Mutating a minibinder against chloramphenicol acetyltransferase

Our target was a chloramphenicol acetyltransferase, with this sequence: MHEIDLDNLPRRKTYDWFNSFNNPTYGLTVKLDVTLLVEHTKKHNESFFINMLYIVVKALNSVDNLRMRFENNKPVLYDEINPAITVMTKNEIFENVRLINKDNYKEFYEMAKGRIDKAKYQDKLNNESYNSTASYNEYYITCLPWTDFISMTHPIPEDKSSQTVPRVCWGKYTENNGKYEISLNITVSHVFVDGYHLSKVFNNVQELLNDTTNVLK

The starting binder was a small helical protein of 64 residues: SDDILEDAEELLNDPEFKGDPAEAREILRGYLSIAQRKAPKATPEDRPRYEEAIRRMEAMLAAN

This is the structural model for those sequences.
Amino acid sequence: MHEIDLDNLPRRKTYDWFNSFNNPTYGLTVKLDVTLLVEHTKKHNESFFINMLYIVVKALNSVDNLRMRFENNKPVLYDEINPAITVMTKNEIFENVRLINKDNYKEFYEMAKGRIDKAKYQDKLNNESYNSTASYNEYYITCLPWTDFISMTHPIPEDKSSQTVPRVCWGKYTENNGKYEISLNITVSHVFVDGYHLSKVFNNVQELLNDTTNVLK
Amino acid sequence: SDDILEDAEELLNDPEFKGDPAEAREILRGYLSIAQRKAPKATPEDRPRYEEAIRRMEAMLAAN
């Protein structure tokens, strides 16, 4: 983690402008081709959620602006960011699960699967996510596997630090003529993330999806 | 990699985790399989921890 040098920030005027907003957040929803990911996941009998998560986090971490946070009244840049996800438990309530980012796919998958499986079968509402201090070196990630949405919004607290945490959601993938598509929404703070940066993330996600066999090994 | 060991130990030490339903047994089998694969490659410091976690998971599976 490094404090950002505002005196040498090329987009300082953009930063200052949006930092004056009460709510500087905005989002994009795009359609992605997940055909290769669906095929890979079925062939290997793996979790689509975990594989999609690995790809999305890898793309998010590849763009510096997505790793910028406002913490303790300071703009900071993290070297890497971890996903914090939601899972539906057996009691039909969601739980927040913290995961650890890993460059190695197999290490990421094993860690994530263990933590997700445990969370799905917990009987309690009291977990780390409900009773812990907020963490801003995370991406807040969920999915809506029941709906092929075309648009969505996220609930975002007024807290300035929380506003700088990107929120991510993907929907139910659908098949048409042997191809599979999914909606991906990413909502960010314009204090750190311009449309250019967010578009790079979406392009990087699609590039990784198009290279699934090499990425998930 | 050490996070798998820590997660397994946290699970085994959780008083709320009883290991008795089929779903709980599947979680145990998953961690056991991973630990058995990782223990031979573990550092000298971590290897005794892996071996103890394996013994505990095997005991819990055998008890049910």

The site was a helical stretch of the target, rich in charged side chains and running from about E107 to Q122, with loop residues I100, K102 and K124 alongside. The binder faced it with its first two helices and the loop between them. Every structure and outcome here is a computed prediction, untested by experiment. Each trial mutated the best design so far, which I'll call the incumbent.

Trial 1 introduced E16D and Y31F into the binder, and predicted affinity was compromised. Loop residue E16 had formed a salt bridge with target K124, while Y31, in the second helix, lay against target G114. The variant could not be placed reliably, so either the shorter acid or the missing hydroxyl might have been responsible.

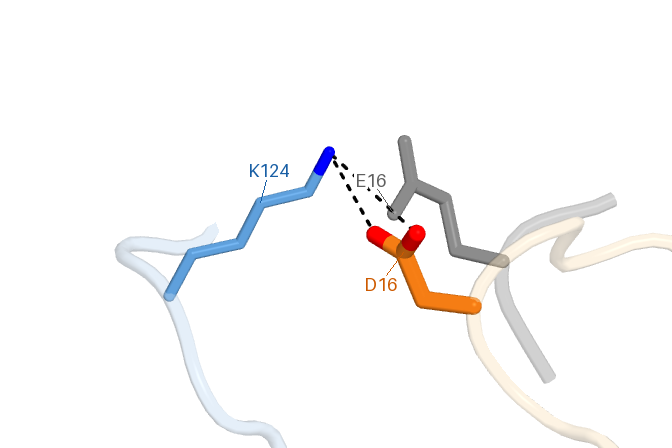
E16D is shown near target K124, with the old side chain gray, the new one orange and target residues blue. Each close-up shows one of several predicted models, with close polar atoms joined by dashes; the text counts only contacts that most of the models share.

Under I4K, D7E and I27K, in trial 2, modelled binding was far worse. The binder's I4 had rested against target E110 and M111, its D7 had paired with target R115, and its I27 had covered target D117 and Y121. No dependable pose emerged. Putting charges in place of hydrophobic contacts was plausibly costly, though the three mutations could not be separated.

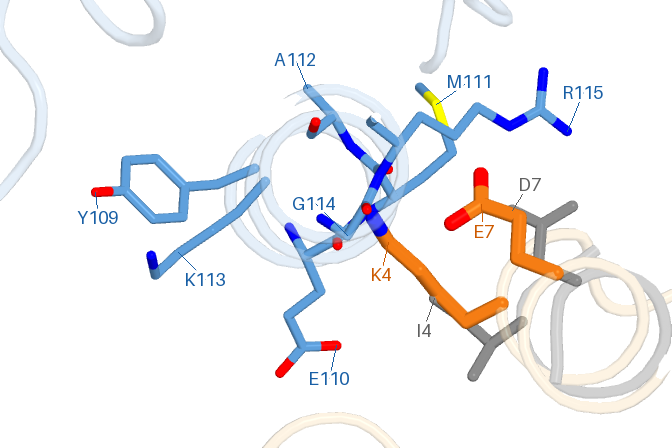
I4K and D7E are laid onto the earlier design's pose, near target E110, M111 and R115.

The L11D variant of trial 3 was expected to bind far more weakly than the incumbent. L11, in the first helix, had leaned on target K118, and without it the pose became uncertain. An acid beside a lysine may sound attractive, but lysine also has a long hydrocarbon stem, which leucine probably suited better.

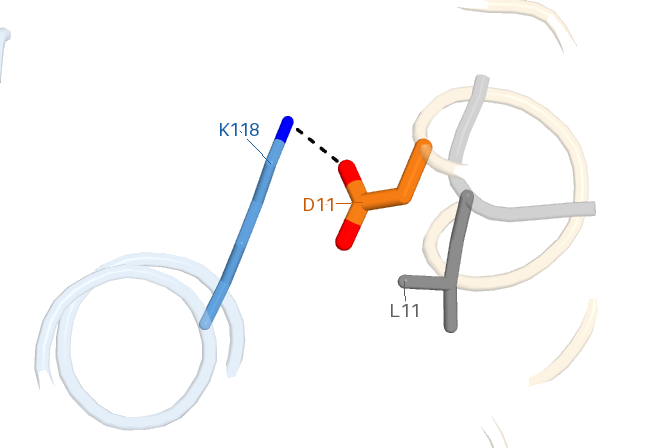
L11D is shown with target K118.

Trial 4 brought in D7Q and L11E, and computed affinity fell sharply. Glutamine removed the charge that had paired with target R115, and glutamate put a charge where leucine had met target K118. Either could have hurt, and the complex was too uncertain to say which.

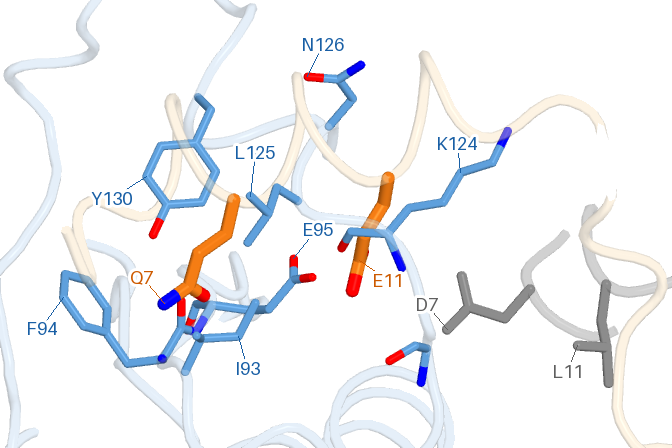
L11E and D7Q are laid onto the earlier design's pose, with target residues including Q122, K124 and L125.

With D3A, in trial 5, predicted binding was worse. Near the start of the first helix, D3 had touched target I100 and made a salt bridge with target K102. Alanine has neither the charge nor the reach, and with no trustworthy pose, either loss might have mattered.

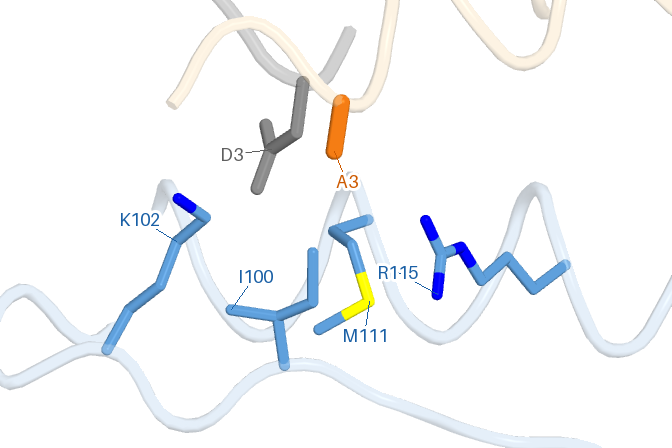
D3A is shown among target I100, K102, M111 and R115.

The trial 6 variant, S1R with Y31K, was predicted to bind much more weakly than the incumbent. The binder's S1 had made no lasting contact, whereas Y31 had covered target G114. Glycine leaves backbone exposed for a ring to lie against, so I suspect the lysine, but the mutations came together and the new pose was unreliable.

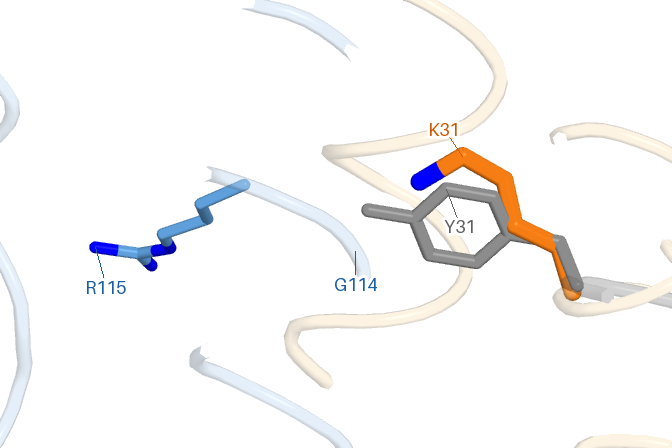
Y31K is laid onto the earlier design's pose, beside target G114 and R115.

Introduced in trial 7, E16Q left predicted affinity about the same, and the incumbent stayed. Glutamine still lay against target K124, although the salt bridge was gone. That charge pair was apparently dispensable, which suggests that trial 1 had suffered from the shorter side chain or from Y31F.

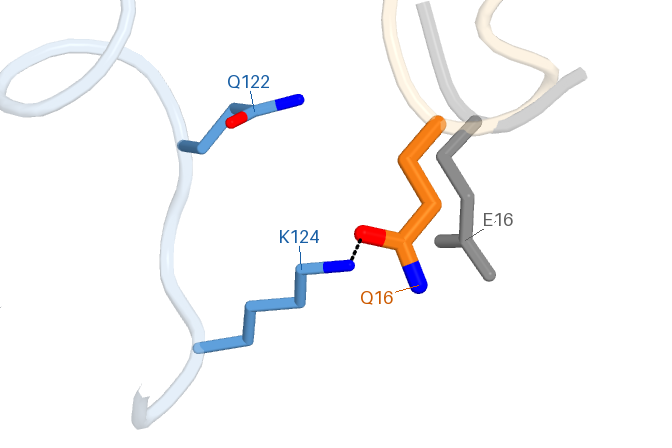
E16Q is shown with target Q122 and K124.

Under D7V and Y31F, in trial 8, computed binding was far worse, and the binder found no clear placement. Valine could not replace the salt bridge to target R115, and it sits poorly in helices. Phenylalanine kept a ring at the position facing target G114 but dropped the hydroxyl. Neither effect was isolated.

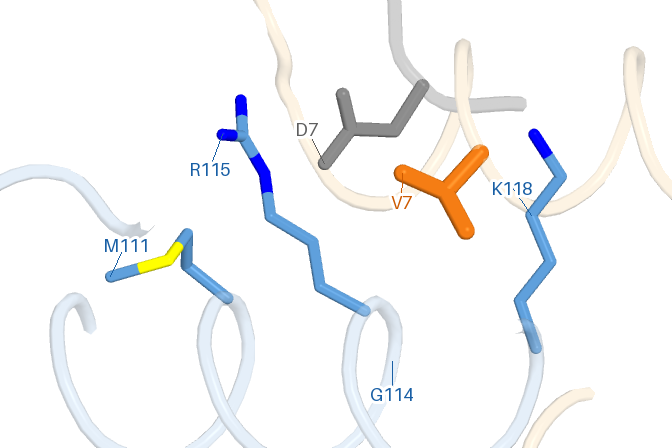
D7V is shown among target M111, G114, R115 and K118.

In trial 9, the D3I and Y31N variant was expected to bind far more weakly than the incumbent. Isoleucine gave up the charge that had met target K102, and asparagine removed the ring over target G114. Without a credible pose, we could not divide the blame.

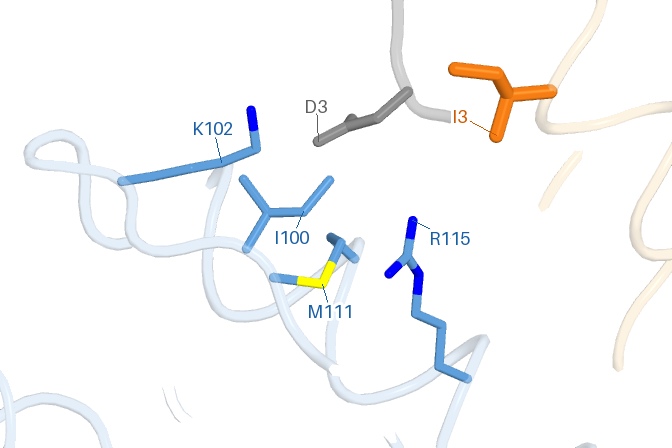
D3I is laid onto the earlier design's pose, near target I100, K102, M111 and R115.

Trial 10 introduced G30Y, and predicted affinity improved. The glycine, in the binder's second helix, had made no steady contact. Tyrosine reached across to lie against target K113 and G114 and hydrogen-bonded to the backbone of target E110. It probably filled unused space, and replacing glycine may also have steadied the helix. This became the incumbent.

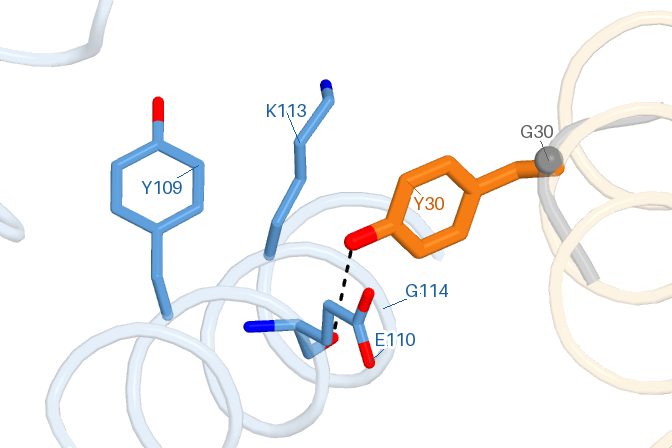
G30Y is shown with target Y109, E110, K113 and G114.

With E16Q and D20P, in trial 11, modelled binding was essentially unaffected. In this incumbent, neither loop residue had kept a regular contact with the target. Q16 only grazed target K124 and P20 stayed clear, so the interface changed little. Neither mutation was kept.

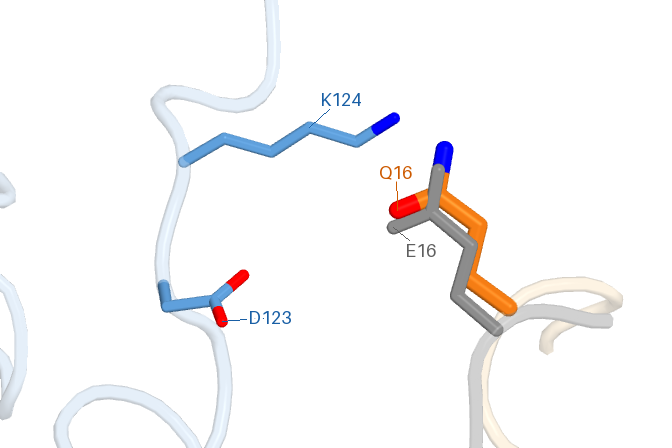
E16Q is shown near target D123 and K124.

The D7F variant of trial 12 was predicted to bind far more weakly than the incumbent, and its pose was uncertain. This time the binder's D7 had been changed alone, removing its salt bridge with target R115. Given that variants carrying glutamate, glutamine and valine had also suffered, the position seemed to need both aspartate's charge and its short reach.

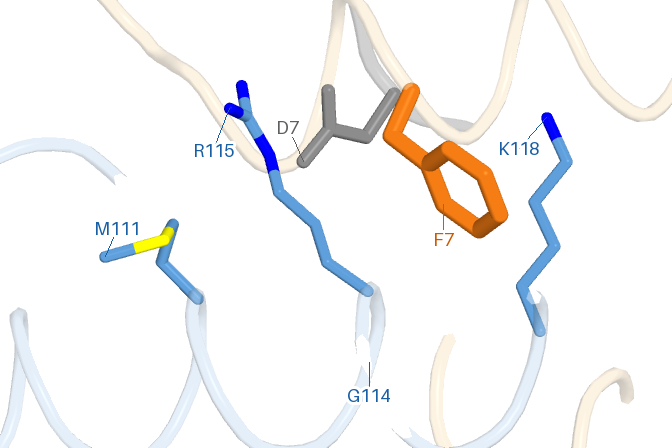
D7F is laid onto the earlier design's pose, among target M111, G114, R115 and K118.

Trial 13 combined L11A and E23D, and computed affinity was severely compromised. Alanine removed most of the side chain lying against target K118. Aspartate shortened a second-helix acid that, in this incumbent, had reached target K90. Both could have loosened the fit, but no reliable structure showed how.

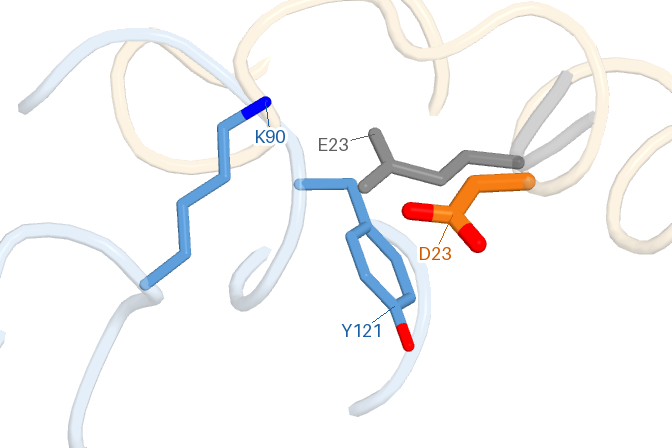
E23D is laid onto the earlier design's pose, with target K90 and Y121.

Under D3V, P21E and K38R, in trial 14, predicted binding was better. V3 lost the salt bridge to target K102 but kept contact with I100, a natural partner for valine. In the loop, E21 touched and hydrogen-bonded to target Y121, where proline had made no lasting contact. In the second helix, R38 formed a salt bridge with target E110, which lysine had only brushed. No mutation could claim the credit alone, and all three entered the incumbent.

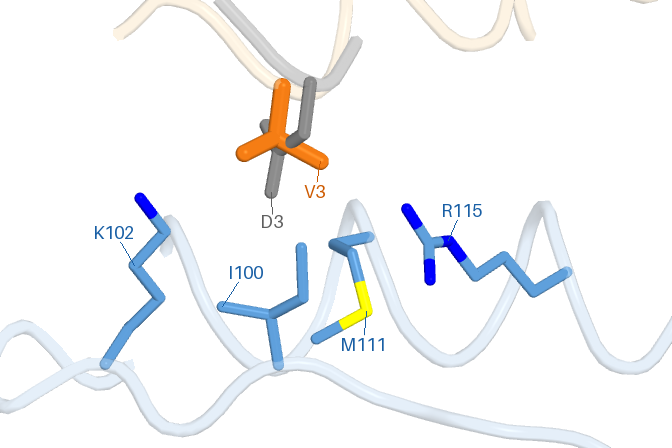
D3V is shown among target I100, K102, M111 and R115.

The trial 15 variant, L11I with S33E, was expected to bind more weakly than the incumbent. Isoleucine still met target K118, and binder position 33 stayed off the target before and after, so the contacts did not explain the loss. Isoleucine's branching near the backbone may have suited the helix less well.

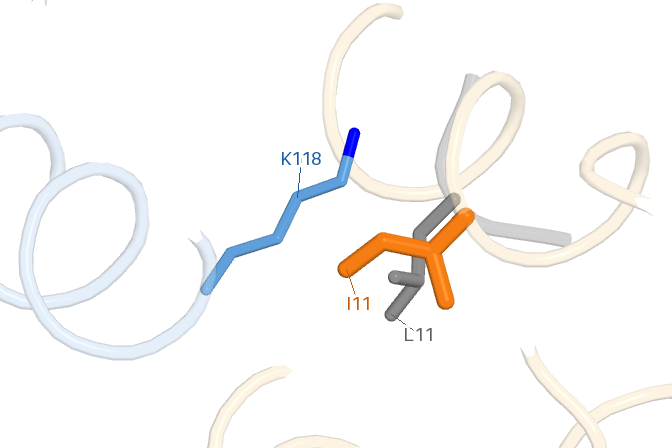
L11I is shown with target K118.

Introduced together in trial 16, D20P and E26K improved predicted affinity. Neither the loop proline nor the second-helix lysine held a contact with the target, and nor had the acids they replaced. Elsewhere, binder E10 gained a salt bridge with target K118, binder E16 settled against target Q122 with a hydrogen bond, and binder E21 lost its hydrogen bond to target Y121. The effect was presumably indirect, through loop shape or overall charge. D20P had brought no gain alongside E16Q, so I would not credit it alone. Both mutations were carried forward.

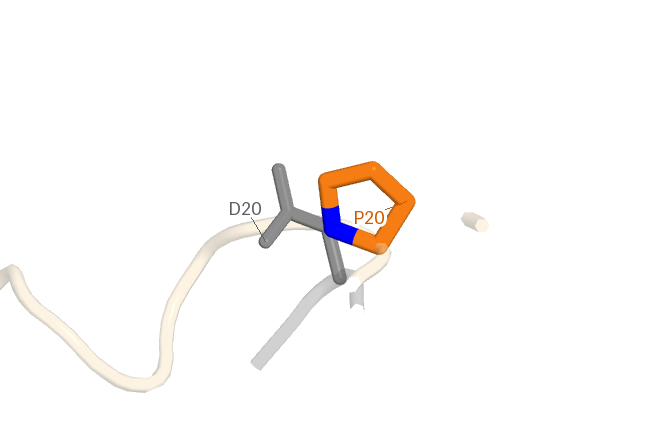
D20P is shown with no target residue close enough to draw.

With R38F, in trial 17, computed binding was about the same. Phenylalanine traded the salt bridge with target E110 for contact with target E107 and E110. Binder V3 also reached target M111 and binder Y30 gained a hydrogen bond to E110, but binder D2 came near the like charge of E107. Gains and losses seemingly cancelled, and we kept arginine.

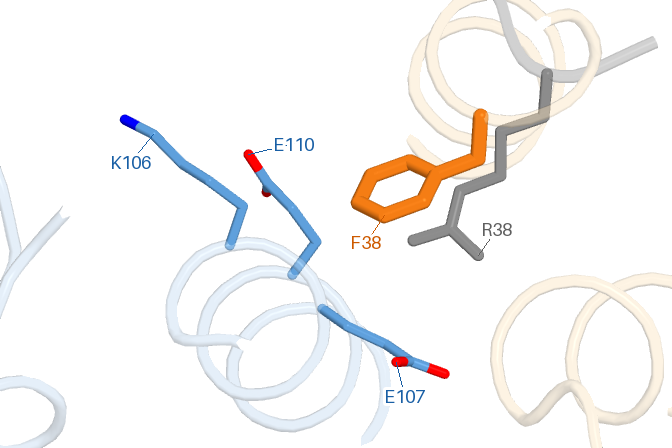
R38F is shown with target K106, E107 and E110.

The E23F variant of trial 18 was predicted to bind far more weakly than the incumbent. Glutamate had rested against target Y121, and the ring now touched target K120 and K124 too, while binder K18 gained a backbone hydrogen bond with Y121. However, binder E16 lost its hold on target Q122, and binder F17 came away from target K118. The bulky ring probably displaced the loop, at a cost its new contacts could not repay.

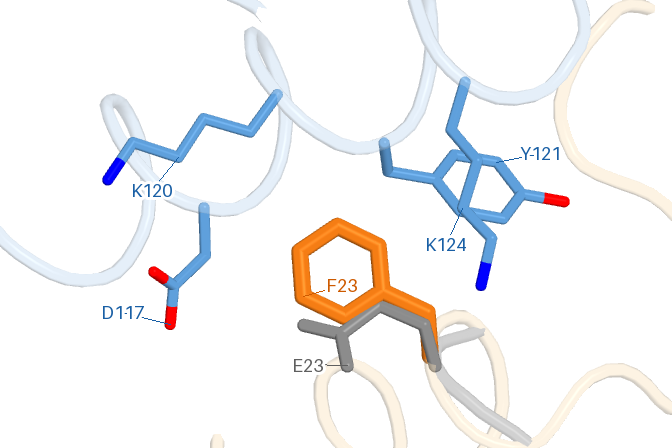
E23F is shown among target D117, K120, Y121 and K124.

The best design overall was therefore that of trial 16, carrying D3V, D20P, P21E, E26K, G30Y and K38R. It had a confidently modelled interface and was predicted to bind far better than the start.

Here is its sequence: SDVILEDAEELLNDPEFKGPEAEARKILRYYLSIAQRRAPKATPEDRPRYEEAIRRMEAMLAAN

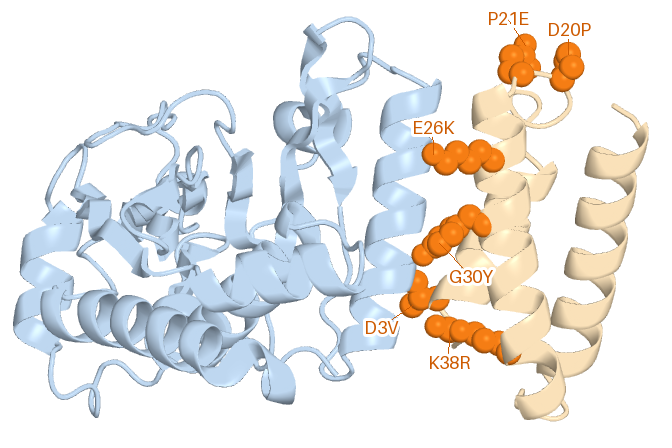
The final complex is shown with the target pale blue, the binder pale orange and the side chains that differ from the start as orange spheres.

So what did this target want? On the binder's first helix, the predictions favored a short acid at position 7 for target R115 and leucine at 11 against target K118, with E10 supplying a charge partner nearby. Valine at 3 served against target I100, and I4 covered target E110 and M111. On the second helix, they favored tyrosines at 30 and 31 over target G114, I27 against target D117 and Y121, and glutamate at 23 beside Y121, although I4, I27 and Y31 were never changed alone. Arginines at 37 and 38 paired with target E110, with phenylalanine an equal alternative at 38. Between the helices, binder D14, E16, F17 and E21 gathered around target Y121 and Q122.

The predictions argued against replacing the binder's D7, putting an acid at 11, trimming position 3 to alanine, or crowding the loop with a ring at 23. They also cautioned against judging a mutation by its own contacts alone, since close fit and the placement of the loop appeared to matter as much as pairing charges.